Side-chain changes in a minibinder against HybE

The target was the [NiFe]-hydrogenase assembly chaperone HybE from Betaproteobacteria.

Target sequence: MAELLRDDPTGRLESAFTRIWKTRMAGLPFLNERLRVEAVGFRAWEGQWLGALVTPWFVNLVLTPGEGEWVALGAGGERIVTLPAGGFRFVSGHDAQIGEYHACSLFSPAQGFEDHETARAVAAASLEALFDDGNDAKARAAEAPPPAPVSRRDFIRGRFSGPGHVDRG

Starting binder, 66 residues: SEDEIYKKSLLIKAKKLYKNFVEQEVIIFEFLQSIGVDEKDEKYIKEIYQQTYRILKILINRNEKQ

The predicted pose of the binder on its target:
Amino acid sequence: MAELLRDDPTGRLESAFTRIWKTRMAGLPFLNERLRVEAVGFRAWEGQWLGALVTPWFVNLVLTPGEGEWVALGAGGERIVTLPAGGFRFVSGHDAQIGEYHACSLFSPAQGFEDHETARAVAAASLEALFDDGNDAKARAAEAPPPAPVSRRDFIRGRFSGPGHVDRG
Amino acid sequence: SEDEIYKKSLLIKAKKLYKNFVEQEVIIFEFLQSIGVDEKDEKYIKEIYQQTYRILKILINRNEKQ
């Protein structure tokens, strides 16, 4: 049984998703090769780590275990996380170097970004807009209903916007 | 101030990205149809783009005002 990795996930996310980029995503459509893998703005939030992950095929919001309790969702699990900007659906993903993480699509595919600097700046700004001062995460969570939820389609969605797990049960 | 300059630059970027993602959605959707993506996968891709537009709207709103 693997232990939960509870420290700052920045390096682990970058290493794992760079490996995935170079091995599993190489040559596939919808890669924006002007981008690279970068974890942006990870901070402790409600006992978990929350930040953004930029890759050539997505920009996602990511939650990983921190010092608080972690609710493992397992393969294909989902949860609604309430941020000041509203409710956001996170989908459970797993990688041997990261462990379980929960991810929410922000920009997928990442083809609209002209360069990595823009993707990083927009990812950081999106995180700030969604994750306010951190002290009152629920204080202004008046939620507009999201559009239809992001569903789990493991071949296409895992490659372009999802957590990348491949187990369909 | 530098904060005001940052916010204005970010607003310009976000509005440009909105246009870019609309254009790229057309291109990517045509590709997906050419390889025979089924209706459920088509709806999933559209939902993901709707999330992108939602995020860009939030970003624009917060940087135009308040």
């Amino acid at each position: 049984m693997a232990e939960l990795l509870r420290d700052d996930p920045t390096g682990r996310l970058e290493s794992a998703f760079t490996r995935i980029w170079k091995t599993r995503m190489a040559g596939l459509p919808f890669l924006n090769e002007r981008l690279r893998v970068e974890a942006v703005g990870f901070r402790a939030w409600e006992g978990q780590w929350l930040g953004a992950l930029v890759t050539p095929w997505f920009v996602n919001l990511v939650l990983t275990p921190g010092e608080g309790e972690w609710v493992a969702l397992g393969a294909g699990g989902e949860r609604i996380v309430t941020l000041p900007a509203g409710g956001f659906r996170f989908v459970s993903g797993h990688d041997a170097q990261i462990g379980e993480y929960h991810a929410c699509s922000l920009f997928s595919p990442a083809q609209g970004f002209e360069d990595h600097e823009t993707a990083r700046a927009v990812a950081a700004a999106s995180l700030e807009a969604l994750f306010d001062d951190g002290n009152d995460a629920k204080a202004r969570a008046a939620e507009a209903p999201p559009p239809a939820p992001v569903s789990r389609r493991d071949f296409i969605r895992g490659r372009f916007s999802g957590p990348g797990h491949v187990d369909r049960g | 101030s530098e904060d005001e300059i940052y916010k204005k630059s970010l607003l310009i970027k976000a509005k440009k990205l909105y246009k870019n993602f609309v254009e790229q959605e057309v291109i990517i959707f045509e590709f997906l149809q050419s390889i025979g993506v089924d209706e459920k996968d088509e709806k999933y891709i559209k939902e993901i783009y709707q999330q992108t537009y939602r995020i860009l709207k939030i970003l624009i709103n917060r940087n135009e005002k308040q």

All structures and binding effects here were predicted by computation, and none was measured in an experiment.

Asp41→Ile/Thr52→Val was predicted to leave the binder about as potent as the parent, meaning the best design so far, which was kept. Both changes lay in the binder's second helix, where position 41 made no steady contact before or after. Valine preserved threonine's packing on the target's Phe107 but lost its hydrogen bond to the backbone of target Leu106, and the pose shifted. That bond seemed dispensable.

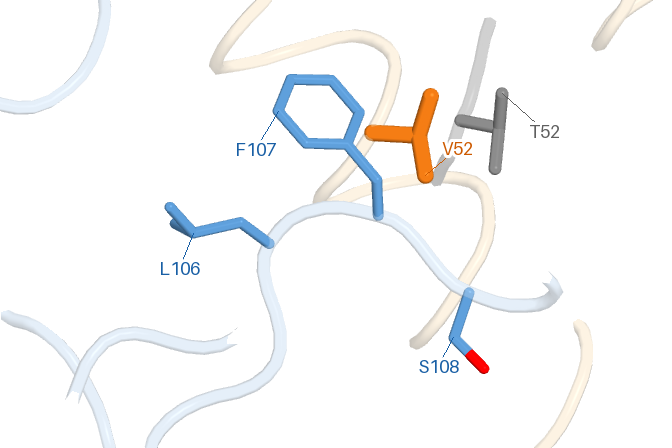
Thr52→Val beside target Leu106, Phe107 and Ser108, with the old side chain gray, the new one orange and target residues blue. In every panel, a dashed line is a polar contact in that particular model; only those that persist from model to model count as bonds in the text.

Arg54→Ser/Ile58→Ala underperformed the parent by a wide predicted margin and was dropped. Arg54 had rested on the target's Phe88, whereas serine touched nothing steadily. Ile58 had grazed target Ala129 and Leu130, while alanine only brushed Asn135 in a shifted pose. Shortening both side chains probably left the second helix poorly supported.

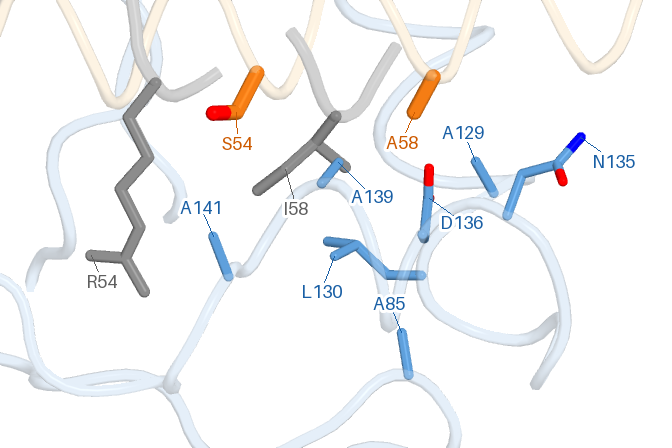
Arg54→Ser/Ile58→Ala with target residues including Ala129, Leu130 and Asn135.

For the Leu10→Ala mutant, binding was expected to be weaker than the parent's. This first-helix leucine had covered Ala125 on a target helix, and alanine was apparently too short to do so. The binder's Lys16 also lost its packing on target Glu114, and leucine was retained.

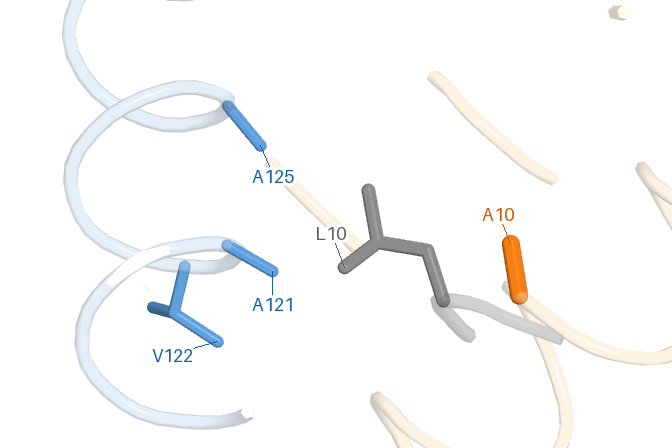
Leu10→Ala facing target Ala121, Val122 and Ala125.

Lys16→Leu/Gln50→Ile rendered the binder far less potent in the model, with no reliable pose, and was discarded. Lys16 had formed a salt bridge with the target's Glu114, which leucine cannot do. Since Gln50 had no steady contact, the lost charge was the likelier cause, though it was not tested alone.

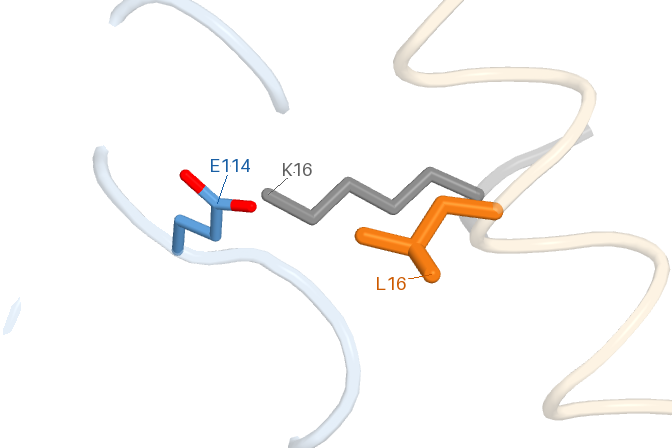
Lys16→Leu near target Glu114.

Set against the parent, Phe21→Trp/Leu59→Met fell far behind in predicted binding and could not be placed with confidence. The binder's Phe21 had nestled among target Phe107, Ala110, Gly112 and Phe113, and its Leu59 had lain on target Ala125. Tryptophan may have been too large for that loop, although the more flexible methionine could also have contributed. Neither was kept.

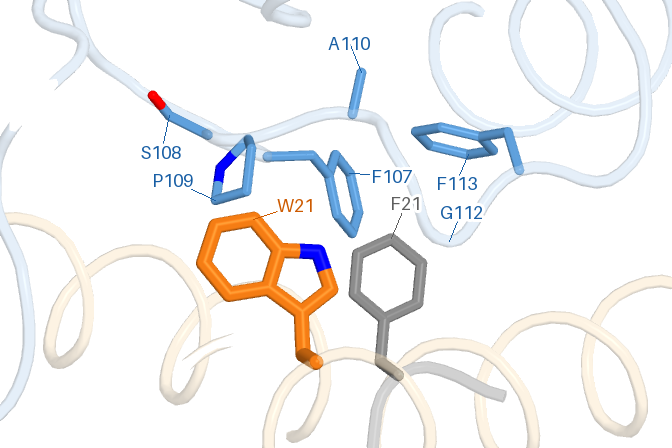
Phe21→Trp at the target segment from Phe107 to Phe113.

With Tyr44→Gln/Thr52→Tyr, expected binding was much weaker than the parent's, and no convincing complex emerged. Tyr44 had leaned on the target's Val150 and Ser151. Thr52 had sat close to the target backbone, where the similarly sized valine had been tolerated, so an aromatic ring plausibly crowded the site. The parent stayed.

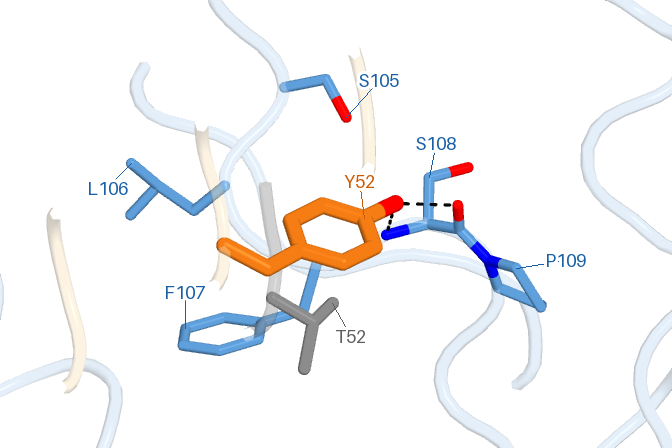
Thr52→Tyr beside target residues Ser105 through Pro109.

Gln24→Asn/Leu59→Glu made the binder far less potent by prediction, left its pose uncertain and was rejected. Asparagine shortened a side chain that had reached the target's Gln111. Glutamate put a charge where leucine had covered target Ala125, and burying a charge against a nonpolar surface is usually costly. Either change could have been responsible.

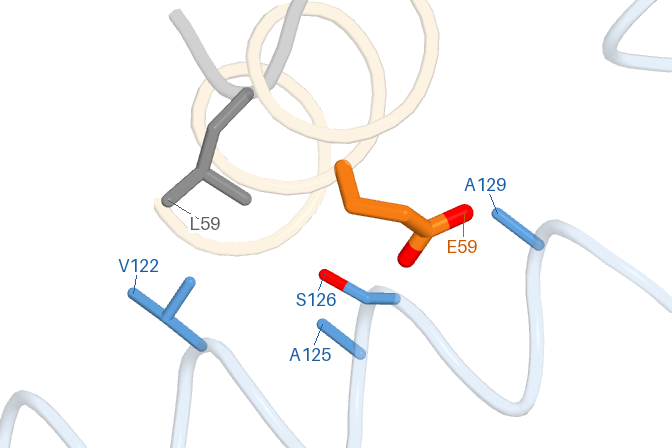
Leu59→Glu facing target Val122, Ala125, Ser126 and Ala129.

Ile28→Tyr outperformed the parent in predicted binding and replaced it. In the first helix, tyrosine kept isoleucine's contacts with target Phe30 and Pro109 but gave up Gln111. The binder's Phe21 traded several contacts for target Pro109, and its Leu32 reached target Phe155. A flat ring may have suited the phenylalanine and proline better than a branched chain did.

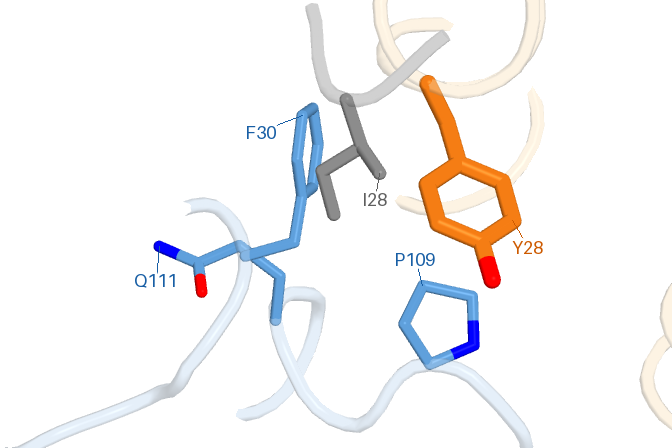
Ile28→Tyr with target Phe30, Pro109 and Gln111.

For Ile27→Tyr, we expected binding on par with that of the new parent, which remained in place. Isoleucine had packed against the target's Phe30, but tyrosine only skimmed it, and binder Leu32 lost target Phe155. Unlike its neighbor, position 27 appeared to gain nothing from a ring.

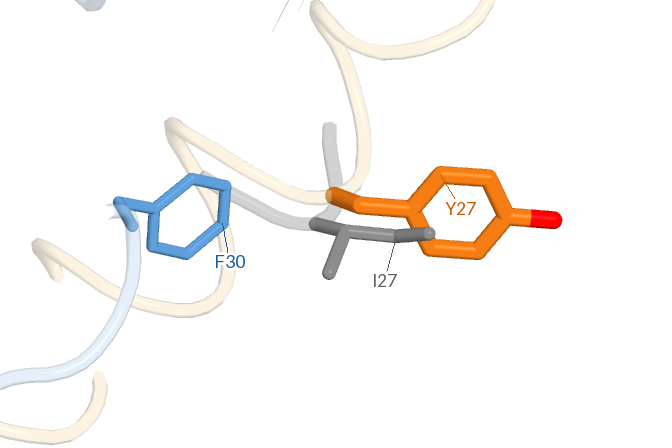
Ile27→Tyr beside target Phe30.

Phe21→Tyr/Arg62→Tyr raised the binder's modelled potency, and this mutant became the parent. Tyr21 still lay against target Pro109 and Gly112 and added a hydrogen bond to the Pro109 backbone, a bond that phenylalanine's ring cannot make. In the second helix, Tyr62 covered target Glu128, Ala129 and Asp132 as arginine had, but without the salt bridge to Asp132. Binder Arg54 also gained a hydrogen bond to the backbone of target Gly87. The added bonds may have helped, but neither change could be credited alone.

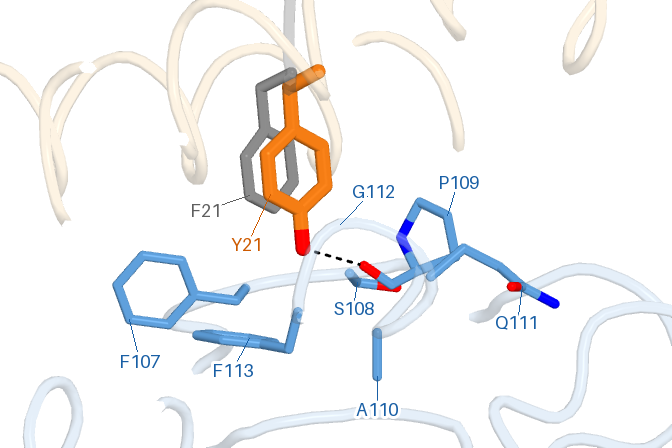
Phe21→Tyr among target residues Phe107 through Phe113.

Tyr44→Arg/Arg54→Ser/Leu59→Ala trailed the parent badly in predicted binding, gave no dependable pose and was abandoned. By then Tyr44 had been resting on target Phe155, Gly158 and Arg159 and bonding to the Phe160 backbone, so arginine there might have met charge repulsion. The other changes cut back side chains that had engaged target Gly87, Phe88 and Ala125.

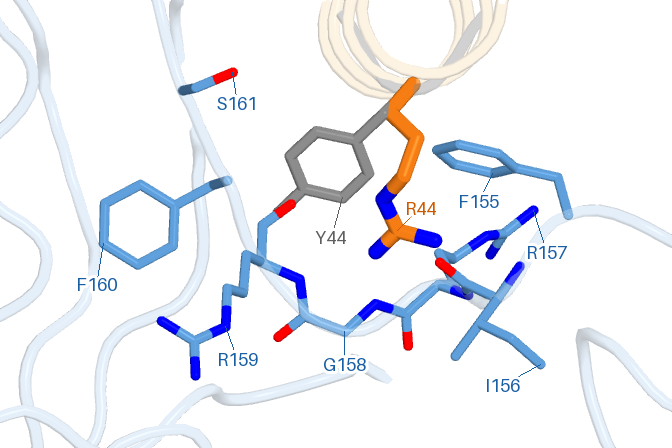
Tyr44→Arg laid onto the parent's pose, near target residues Phe155 through Ser161.

The Leu10→Gly mutant was expected to bind more weakly than the parent and was not kept. Leucine had covered target Ala121 and Ala125, which glycine scarcely touched. Binder Lys7 gained a salt bridge to target Glu128 and binder Leu11 reached Ala125, without making up the loss. As with alanine, missing nonpolar bulk was the likely cause, and glycine may also have loosened the helix.

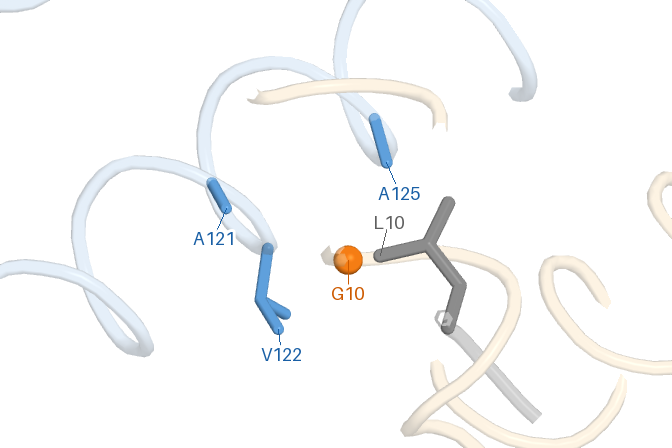
Leu10→Gly opposite target Ala121, Val122 and Ala125.

Asn20→Lys/Tyr44→Ser left predicted potency roughly unchanged, so the parent stood. Lysine preserved asparagine's hydrogen bond to the backbone of target Gly112. Serine exchanged tyrosine's contacts around target Phe155 to Phe160 for Val150. Tyr44 thus seemed replaceable, hinting that the accompanying changes had mattered in the earlier mutants at this position.

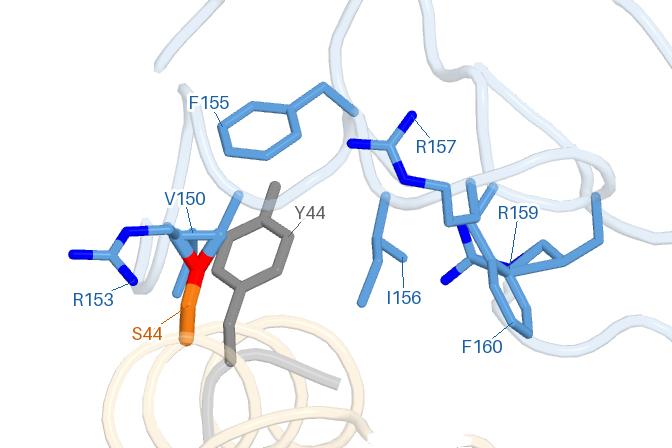
Tyr44→Ser with target residues including Val150, Phe155, Arg159 and Phe160.

Compared with the parent, Leu17→Pro/Tyr21→Trp/Glu47→Asp performed far worse in the prediction, lacked a credible pose and was dropped. Leu17 had touched target Gly112, Phe113 and Val122, and proline probably distorted the first helix. Tryptophan again put a larger ring at position 21, now also removing the hydroxyl available to target Pro109. Glu47 had made no steady contact.

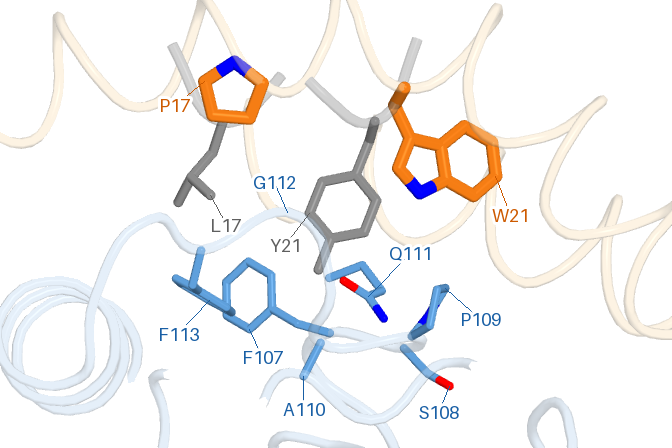
Leu17→Pro/Tyr21→Trp laid onto the parent's pose, beside target residues Phe107 through Phe113.

For Glu47→Asp alone, expected binding was level with the parent's, and the change was not adopted. The shorter acid picked up a contact with the target's Pro146, to no evident benefit. This pointed to the changes at positions 17 and 21 as the trouble in the preceding mutant.

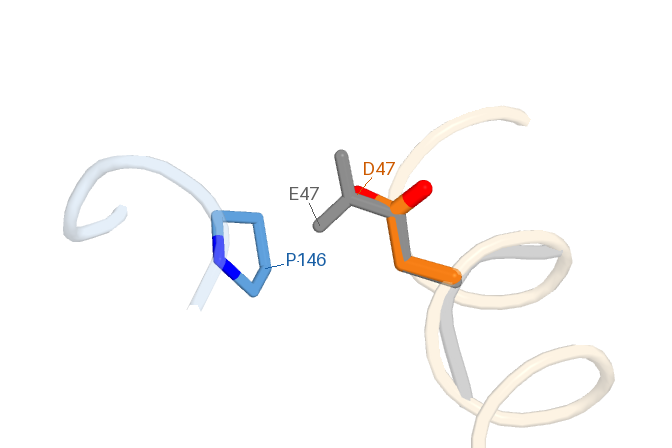
Glu47→Asp near target Pro146, with the old binder laid onto the new pose.

Gln24→Leu/Ile55→Val/Asn63→Phe rendered the binder more potent in the model and was carried forward as the parent. Gln24 had only grazed target Gln111 and Gly112, whereas leucine settled on Phe30 and Gln111. Val55 maintained isoleucine's contacts with target Leu106 and Phe107. Phe63 reached target Ala125 and Glu128, where asparagine had held nothing steadily. Binder Tyr6 also gained a hydrogen bond to Glu128. Broader nonpolar packing at both ends of the interface plausibly helped, though no change was isolated.

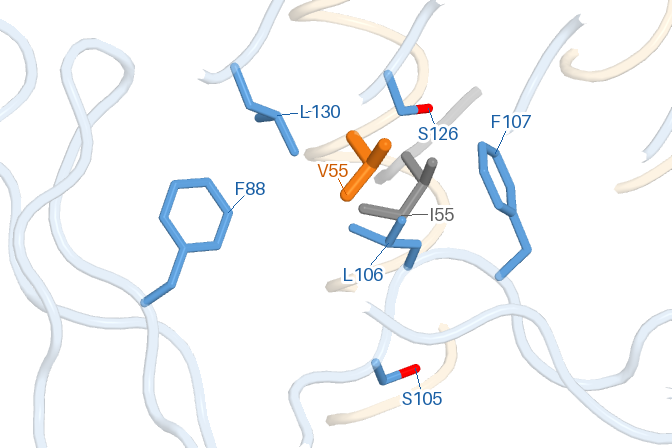
Ile55→Val with target residues including Leu106, Phe107 and Leu130.

Tyr6→Pro/Tyr28→Lys/Lys65→Arg underperformed that parent in predicted binding and was rejected. Proline removed the hydrogen bond to target Glu128. Lys28 left target Phe30 and Pro109 and only brushed Arg159 and Phe160 as the pose shifted. Arg65, in the binder's tail, formed a new salt bridge with target Asp132, which apparently could not offset those losses.

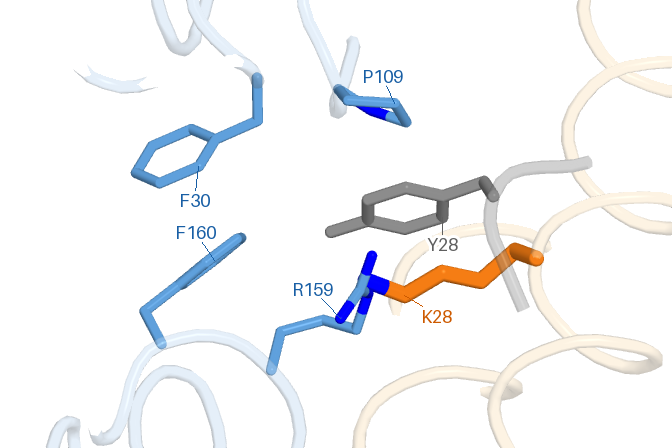
Tyr28→Lys with target Phe30, Pro109, Arg159 and Phe160.

The best design overall carried Phe21→Tyr/Gln24→Leu/Ile28→Tyr/Ile55→Val/Arg62→Tyr/Asn63→Phe. It had a confidently modelled interface and was predicted to bind far better than the starting design.

Final sequence: SEDEIYKKSLLIKAKKLYKNYVELEVIYFEFLQSIGVDEKDEKYIKEIYQQTYRVLKILINYFEKQ

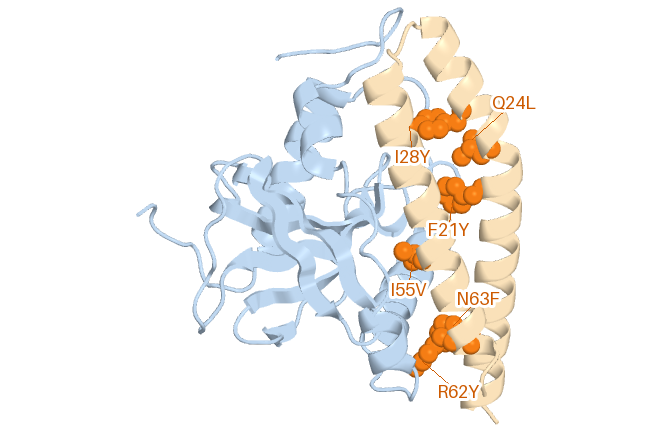
The final complex, with the target pale blue, the binder pale orange and side chains that differ from the start as orange spheres.

The predictions favored a binder that covered two largely nonpolar regions of HybE. Around target Phe30 and the Phe107 to Phe113 segment, they favored tyrosine at binder position 28 and, with less direct evidence, tyrosine at 21, leucine at 17 and 24, and compact side chains at 52 and 55. Along the target helix bearing Ala125, leucine at binder position 10 had the clearest support, joined by Leu59 and aromatic rings at 62 and 63. The best design also kept binder Lys16 paired with target Glu114 and binder Arg54 against target Gly87 and Phe88, while positions 20, 27, 41, 44 and 47 tolerated some change.

The clearest thing to avoid was shrinking Leu10. Mutants with several changes also cautioned against tryptophan at 21, a large ring at 52, lysine at 28, proline in the first helix, and replacing Lys16, Arg54 or Leu59.